# Editing a minibinder against YciA

The target is the acyl-CoA thioester hydrolase YciA.

Target sequence: MTTNNAPQGELVLRTLAMPADTNANGDIFGGWLMSQMDMGGAILAKEIAHGRVVTVRVDGMTFLRPVAVGDVVCCYARCVKRGNTSISINIEVWVKKVSSEPIGQRYKATEALFIYVAVDNEGKPRPLPQA

Starting binder sequence: MELVLYKDPSGYYNLKVSMGPFEFDDDDEPYYVGKAYISYNPKTDEFRVFLRNETLTDEEIEEILEKFRELIKKQ

In silico complex, binder last:
Amino acid sequence: MTTNNAPQGELVLRTLAMPADTNANGDIFGGWLMSQMDMGGAILAKEIAHGRVVTVRVDGMTFLRPVAVGDVVCCYARCVKRGNTSISINIEVWVKKVSSEPIGQRYKATEALFIYVAVDNEGKPRPLPQA
Amino acid sequence: MELVLYKDPSGYYNLKVSMGPFEFDDDDEPYYVGKAYISYNPKTDEFRVFLRNETLTDEEIEEILEKFRELIKKQ
């Protein structure tokens, strides 16, 4: 069986984990990670929609490993489904350890499916553009 | 308003706050628009809100707190 040690998708967001975003244990808040994943997925979703999107659902959220302050958080986005107005983006969060041991290690910390809907200027769902 | 809990082995509750429902075009399935993510530790009362380019009104905050208290009591 082959172990997959590589992120899947486009790198859409790369952020240094800061002390302001850590809990009392020194780990990054799960809510912060979710917000980063949402923003990163929206970058790809906006490219597909050629405009505004809204996040409508998060499925299969898995918190695999904690993220420590000072490490680099990388969001990888991959479009897995297009509906008439909806865009399903799989987001993998990978961490590169640069401030905590073992330095240089990469690991997958979190993964989820984010579903976006293309909207018009009034916030109403609109069809995706044709490819 | 909808609160969805995402389990985390760290002992924190992680929540997505959404407004809705709205209709999907494809399936007429209702959906909710995300407004914020929250992390909470009931043992320490540590509470953090991560907004998605919007502010929450005082009324929305009160509704979130009410629904959240019910969620953690029901388990």
């Amino acid at each position: 069986m082959t172990t997959n040690n590589a992120p899947q998708g486009e790198l859409v967001l790369r952020t240094l984990a800061m002390p302001a975003d850590t809990n009392a244990n020194g780990d990054i808040f799960g809510g912060w990670l979710m917000s980063q994943m949402d923003m990163g997925g929206a970058i790809l979703a906006k490219e597909i929609a050629h405009g505004r999107v809204v996040t409508v659902r998060v499925d299969g959220m898995t918190f695999l490993r904690p993220v420590a302050v000072g490490d680099v958080v990388c969001c990888y986005a991959r479009c897995v489904k297009r509906g008439n107005t909806s865009i399903s983006i799989n987001i993998e969060v990978w961490v590169k350890k640069v401030s905590s041991e073992p330095i240089g290690q990469r690991y997958k910390a979190t993964e989820a499916l984010f579903i976006y809907v293309a909207v018009d200027n009034e916030g109403k769902p609109r069809p995706l553009p044709q490819a | 308003m909808e609160l969805v809990l995402y389990k985390d082995p760290s002992g924190y509750y992680n929540l997505k706050v959404s407004m809705g429902p709205f209709e999907f075009d494809d399936d007429d399935e209702p959906y909710y628009v995300g407004k914020a993510y929250i992390s909470y530790n009931p043992k320490t009362d540590e509470f953090r809100v991560f907004l998605r380019n919007e502010t929450l009104t005082d009324e929305e905050i009160e509704e979130i707190l009410e629904k959240f208290r019910e969620l953690i009591k029901k388990q």

Every structure and outcome here is a computed view of the interface, not a laboratory measurement.

## Round 1

Binder loop residue D25 has no stable contact with the target. If the budget covers only variants that improve binding, does D25Y qualify?

Prediction: It qualifies; modelled binding rises greatly, and the variant becomes the incumbent, the design that further edits build on. Y25 lies against target V56, S86, V117 and P125, while binder D26 gains hydrogen bonds to target T85 and S86. The ring probably covers a largely nonpolar patch and steadies its neighbour.

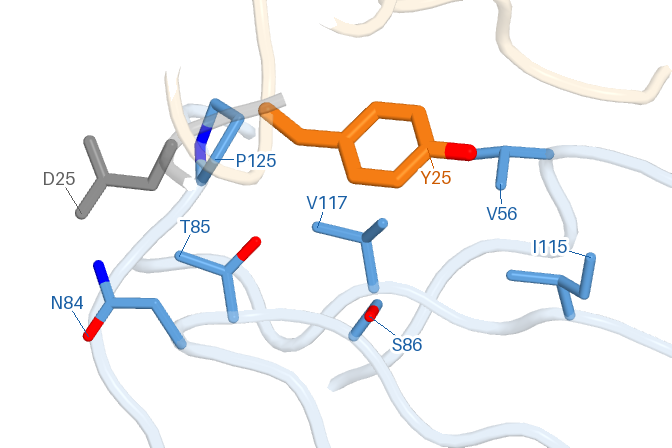
D25Y, with the old side chain gray, the new one orange, and target residues including V56, S86, V117 and P125 blue. Throughout, dashed lines are the polar contacts of just the one model drawn; the description keeps to bonds found in a majority of the models.

## Round 2

Binder Y6 touches target M34, V58 and M61 and hydrogen-bonds to the V58 backbone; binder Y25 covers its patch, and K35 has no regular partner. Which binds more strongly, the Y6F, Y25D, K35E variant or the incumbent?

Prediction: The incumbent is expected to bind more strongly. F6 keeps the packing but lacks the hydroxyl for the hydrogen bond, and D25 leaves the patch. Either loss could contribute.

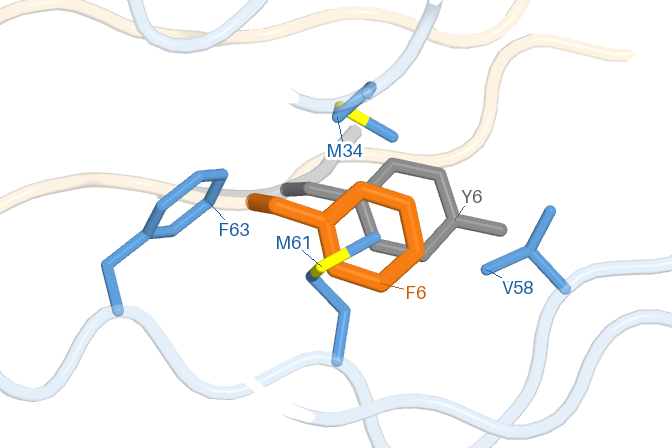
Y6F beside target M34, V58, M61 and F63.

## Round 3

Y25S replaces the binder ring resting on target V56, S86, V117 and P125. Is its effect on affinity positive, negative or null?

Prediction: Strongly negative in the model. S25 finds no lasting contact, and binder Y31 loses target V54 and V117. Serine seems too small to stand in for the ring in this design.

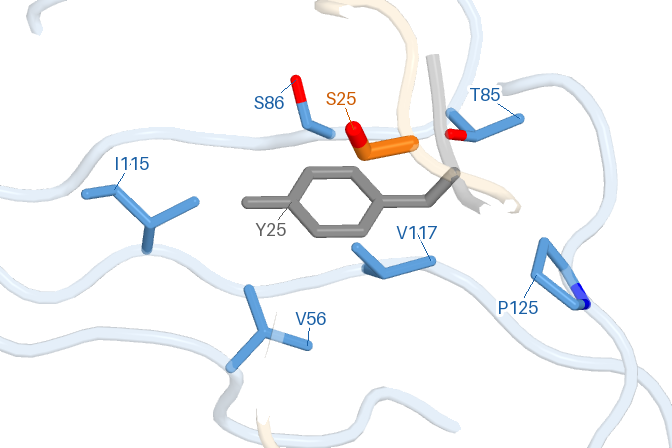
Y25S with target V56, S86, V117 and P125.

## Round 4

Binder loop residue D26 touches target G83 and N84 and forms hydrogen bonds along target N84, T85 and S86. What happens to binding in the D26T variant?

Prediction: Computed binding falls sharply. The variant has no reliable placement, so its contacts cannot be read. A carboxylate can accept hydrogen bonds from backbone amides and hydroxyls together, an arrangement threonine probably cannot reproduce.

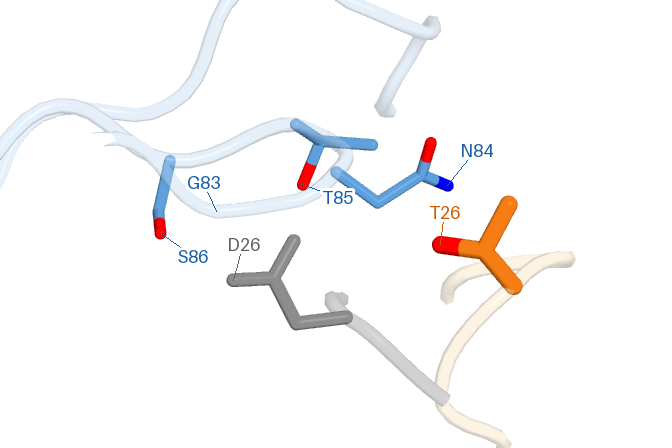
D26T laid onto the earlier design's pose, near target G83, N84, T85 and S86.

## Round 5

F50, on the binder's fourth strand, sits against target F29, G31 and W32. Is binding preserved, improved or reduced following F50L?

Prediction: Modelled binding is greatly reduced, and the binder's position becomes uncertain. Leucine is still hydrophobic, which suggests that this aromatic patch needs the size or flat face of a ring.

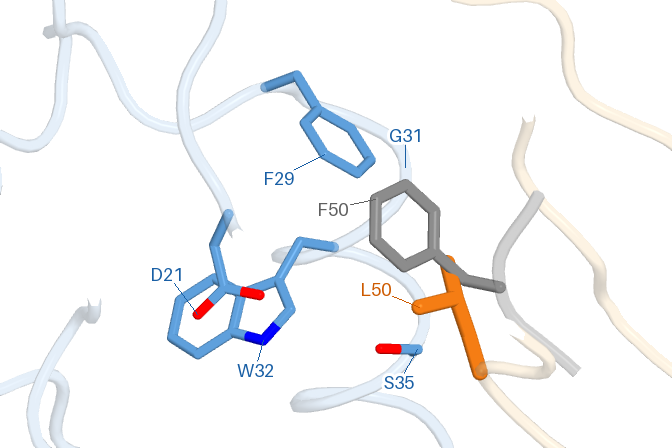
F50L near target F29, G31 and W32.

## Round 6

Binder Y25 covers the patch around target V117. On the binder's third strand, G34 pairs backbone to backbone with target T55, and K35 is unengaged. With room only for improvements, does Y25D with G34V and K35R qualify?

Prediction: It doesn't; predicted binding drops steeply. V34 keeps the backbone bond and adds packing against target T55, but D25 disengages and binder D26 loses contacts with target G83 and N84. The missing ring is a plausible cause, though the edits are not separated.

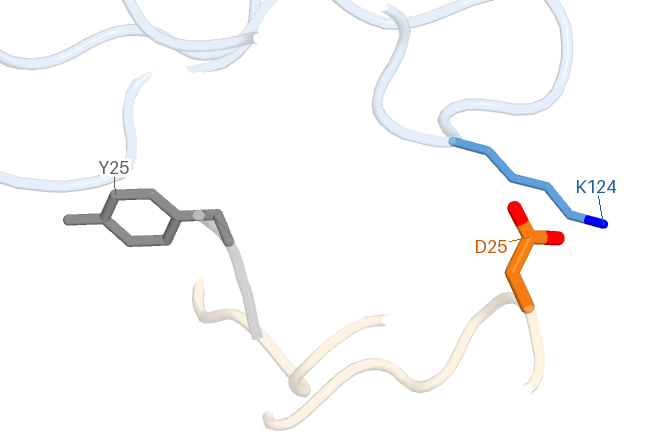
Y25D near target K124, with the old binder laid onto the new pose.

## Round 7

Y25T puts a short, branched side chain where the binder's tyrosine meets target V56, S86, V117 and P125. How does it rank against the incumbent?

Prediction: The incumbent is predicted to bind far more strongly. T25 reaches only target P125, and binder Y31 again loses target V54 and V117. Like serine, threonine appears to cover too little surface.

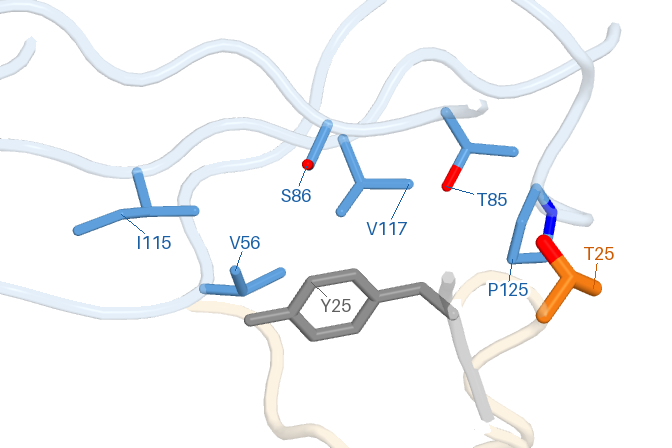
Y25T beside target V56, S86, V117 and P125.

## Round 8

Binder D8 rests on target F63, which binder K7 and P9 only graze; binder Y32 brushes target T55 and V56. Is the joint effect of K7W, D8F, P9F and Y32R positive, negative or null?

Prediction: Strongly negative for computed affinity, with no dependable bound arrangement. Three consecutive aromatics may crowd the end of the binder's first strand, but no contacts are available to test that idea.

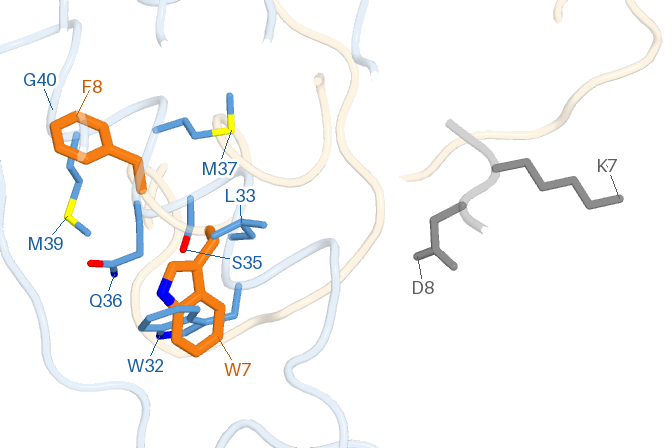
K7W and D8F laid onto the earlier design's pose, with target W32, S35, Q36 and M39.

## Round 9

Binder loop residue P9 skims target F63, binder Y25 holds its patch, and N41 on the binder's third strand has no stable partner. What happens to binding with P9V, Y25D and N41D?

Prediction: It is expected to go up, and all three edits enter the incumbent. V9 meets target F63, L64, R65 and P66, while D41 hydrogen-bonds to target N23. Binder D8 and S10 gain hydrogen bonds to target G30 and D27, respectively. D25 makes no steady contact, so these gains apparently outweigh losing the ring, although P9V and N41D cannot be credited separately.

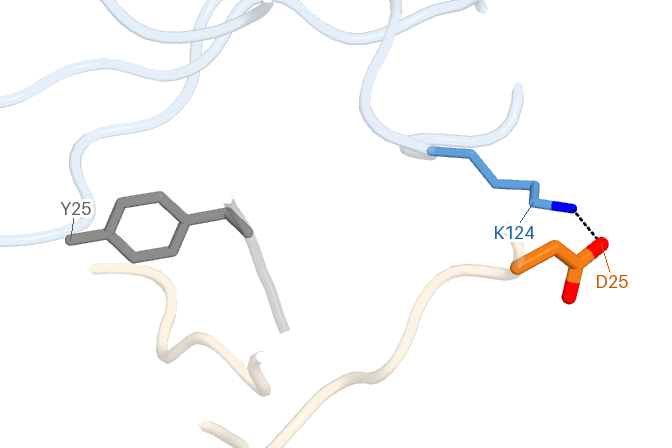
Y25D and target K124, with the old binder superimposed on the new pose.

## Round 10

Binder K16, F24 and R48 touch target V58, P125 and F29, respectively, while binder F22 is unengaged. Is binding preserved, improved or reduced following K16F, F22I, F24V and R48K?

Prediction: Improved in the model, and all four edits are carried forward. Each position keeps its packing partner, with I22 still free. K48 adds a hydrogen bond to the target A20 backbone, and binder Y12 gains packing against target N23. Phenylalanine may suit nonpolar target V58 better than lysine does, but no edit is isolated.

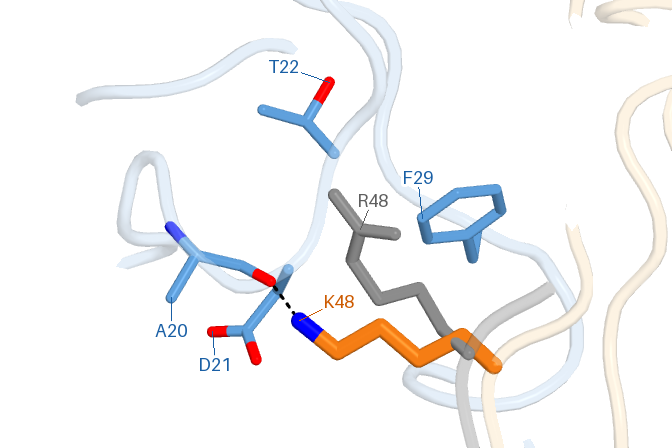
R48K near target A20, D21, T22 and F29.

## Round 11

Binder loop residue L51 leans on a target helix at S35, D38 and M39. If only stronger binders make the budget, does L51S qualify?

Prediction: It doesn't; modelled binding falls a long way. S51 loses the helix, and binder D8, V9 and S10 also shed contacts, despite some gains elsewhere. Leucine's nonpolar bulk probably helps seat the whole binder.

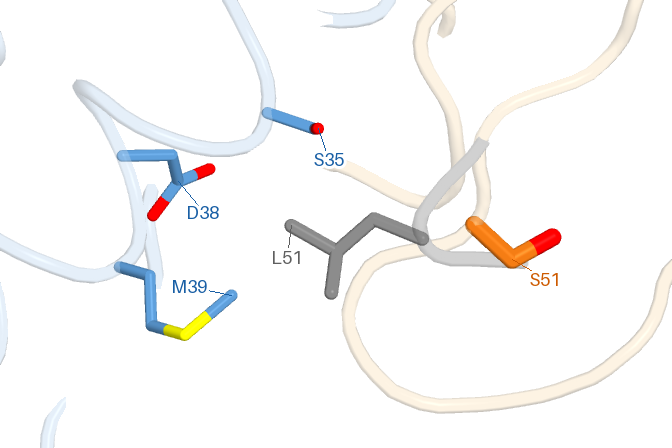
L51S beside target S35, D38 and M39.

## Round 12

Binder V9 touches target F63, R65 and P66, binder L51 meets the target helix, and R69 on the binder's own helix has no stable target contact. Which ranks higher, the V9P, L51N, R69K variant or the incumbent?

Prediction: The incumbent has the stronger predicted binding. P9 retains only target F63, and N51 just grazes target S35 and D38. Thinner packing at these two sites is a likelier explanation than the conservative R69K.

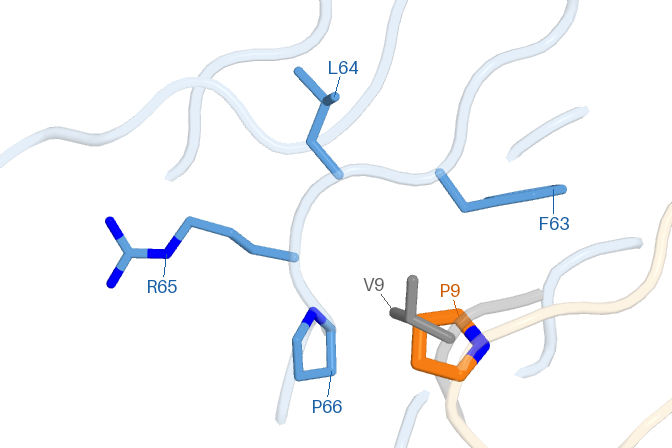
V9P with target F63, L64, R65 and P66.

## Round 13

Binder Y12, on the second strand, contacts target N23, D27, I28 and F29, hydrogen-bonding to the first two. Binder Y31 touches target V56 and P125, binder V9 meets the target's F63 loop, and binder I38 has no target partner. Is the effect of V9P, Y12N, Y31S and I38V positive, negative or null?

Prediction: Negative for modelled affinity. N12 keeps only target F29, P9 only target F63, and S31 scarcely reaches target V56. The cost may be spread across these shrunken contacts.

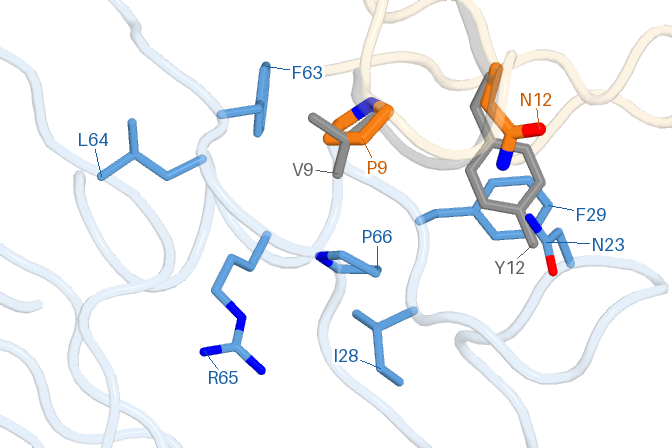
Y12N and V9P with target N23, I28, F29, F63 and P66.

## Round 14

Binder D41 hydrogen-bonds to target N23. What happens to binding when D41E lengthens the side chain but keeps its charge?

Prediction: Computed binding goes down. E41 makes no lasting contact, and binder Y12 also loses its hydrogen bond to target N23. The extra methylene probably misplaces the carboxylate, so charge alone seems insufficient.

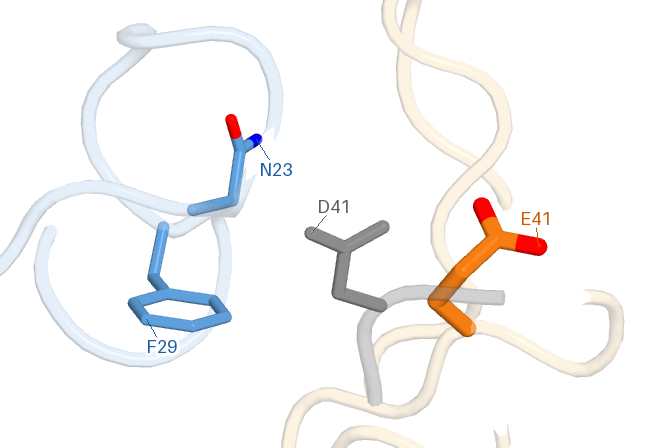
D41E near target N23 and F29.

## Round 15

Binder Y6 touches target M34 and M61 and bonds to the V58 backbone. Binder Y12 spans the target loop from N23 to F29, and binder F16 rests on target V58. Is binding preserved, improved or reduced following Y6E, Y12W and F16A?

Prediction: Greatly reduced in the model. E6 touches target M61 and F63 but loses M34 and the hydrogen bond. W12 keeps target N23 and F29 without tyrosine's hydrogen bonds, while A16 still reaches target V58. The lost bonds and a charge on a nonpolar surface may both contribute.

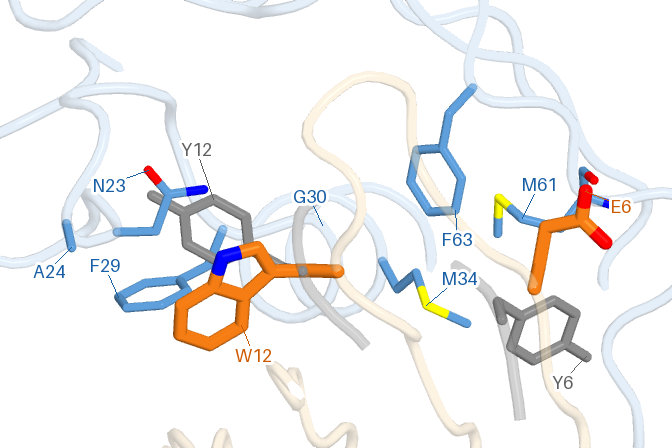
Y12W and Y6E with target N23, F29, M34, M61 and F63.

## Round 16

Y37, on the binder's third strand, lies along target G31, M34, S35 and D38 and hydrogen-bonds to D38. On a budget reserved for better binding, does Y37E qualify?

Prediction: It doesn't; expected binding drops sharply. E37 still touches target M34 and D38 and bonds to the S35 backbone, but brings its negative charge close to that of D38. Repulsion probably compounds the loss of the ring.

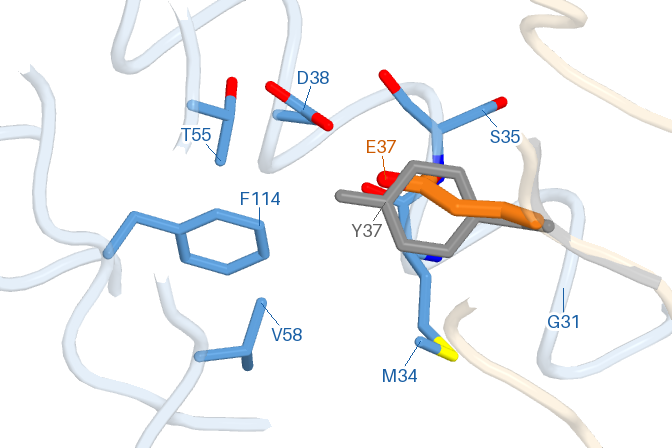
Y37E beside target G31, M34, S35 and D38.

## Round 17

Binder F16 touches target V58, binder D41 bonds to target N23, and binder F50 meets target F29, G31 and W32. Which binds more strongly, the F16N, D41I, F50I variant or the incumbent?

Prediction: The incumbent, by a wide computed margin. N16 merely brushes target M34, I41 trades the hydrogen bond for contact with target F29, and I50 sits on target W32 and S35. Removing the ring at 50 probably hurts, as in round 5, though the other edits may share the blame.

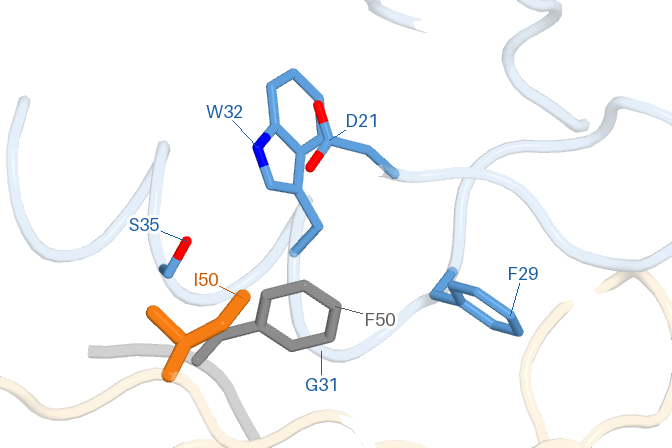
F50I near target F29, G31, W32 and S35.

## Round 18

L51F enlarges the binder side chain that sits against target S35, D38 and M39. Is its effect on affinity positive, negative or null?

Prediction: Strongly negative, as modelled. F51 has no stable contact, and a salt bridge gained between binder R52 and target D38 does not compensate. Alongside L51S, this suggests that the site needs leucine's shape as well as its hydrophobicity.

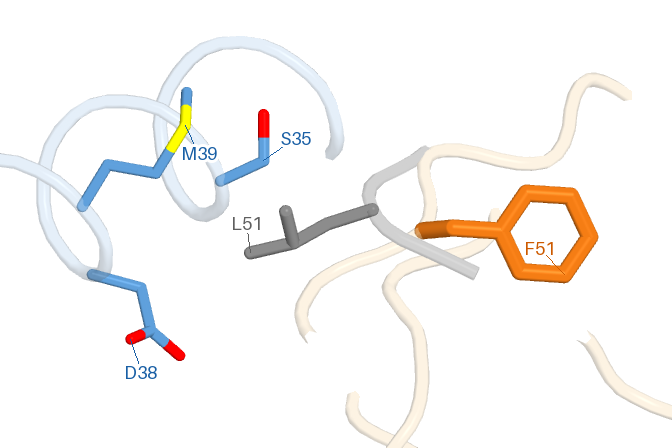
L51F beside target S35, D38 and M39.

## Round 19

Binder Y6 engages target M34, V58 and M61, and binder V9 meets target F63, R65 and P66. Binder Y31 touches target V56 and P125, and binder V33 touches target V54. What happens to binding with Y6W, V9P, Y31H and V33A?

Prediction: It is expected to fall steeply, and the pose shifts. W6 packs broadly but lacks the backbone hydrogen bond, H31 disengages, and P9 and A33 only skim the target. Several weakened footholds probably let the binder slide.

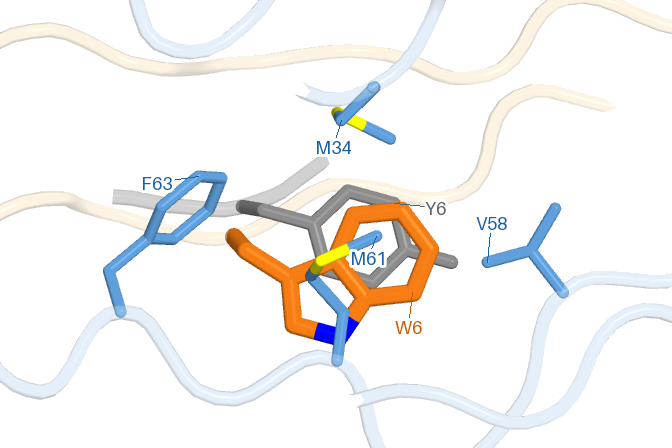
Y6W with target M34, V58, M61 and F63.

## The resulting design

The best design overall comes from round 10 and is predicted to bind far better than the start. It carries P9V, K16F, F22I, F24V, N41D and R48K, with position 25 back at aspartate.

Final sequence: MELVLYKDVSGYYNLFVSMGPIEVDDDDEPYYVGKAYISYDPKTDEFKVFLRNETLTDEEIEEILEKFRELIKKQ

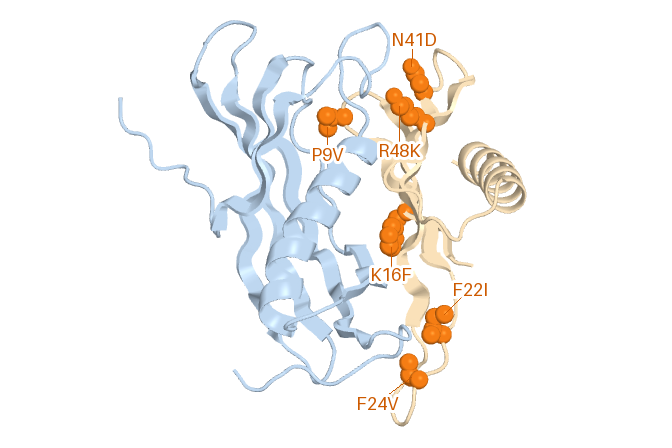
The whole final complex, with the target pale blue, the binder pale orange and side chains that differ from the start as orange spheres.

## What YciA wants from a binder

Along the target surface from F29 to M39, the predictions favor a binder with tyrosine at 37, an aromatic ring at 50 and leucine at 51. They also prefer aspartate over glutamate at 41, facing target N23. Single edits support each choice.

Combined edits point less directly to binder V9 against the target's F63 loop, hydrogen-bonding tyrosines at binder positions 6 and 12, and binder F16 against target V58. Binder Y31 adds packing, while binder G34 pairs with the target T55 backbone. Binder Y25, with D26 beside it, is strongly favored in the earlier design but is untested alongside the final edits.

The predictions disfavor negative charge next to target D38, aliphatic replacements for binder F50, and either a small polar residue or a bulky ring in place of binder L51.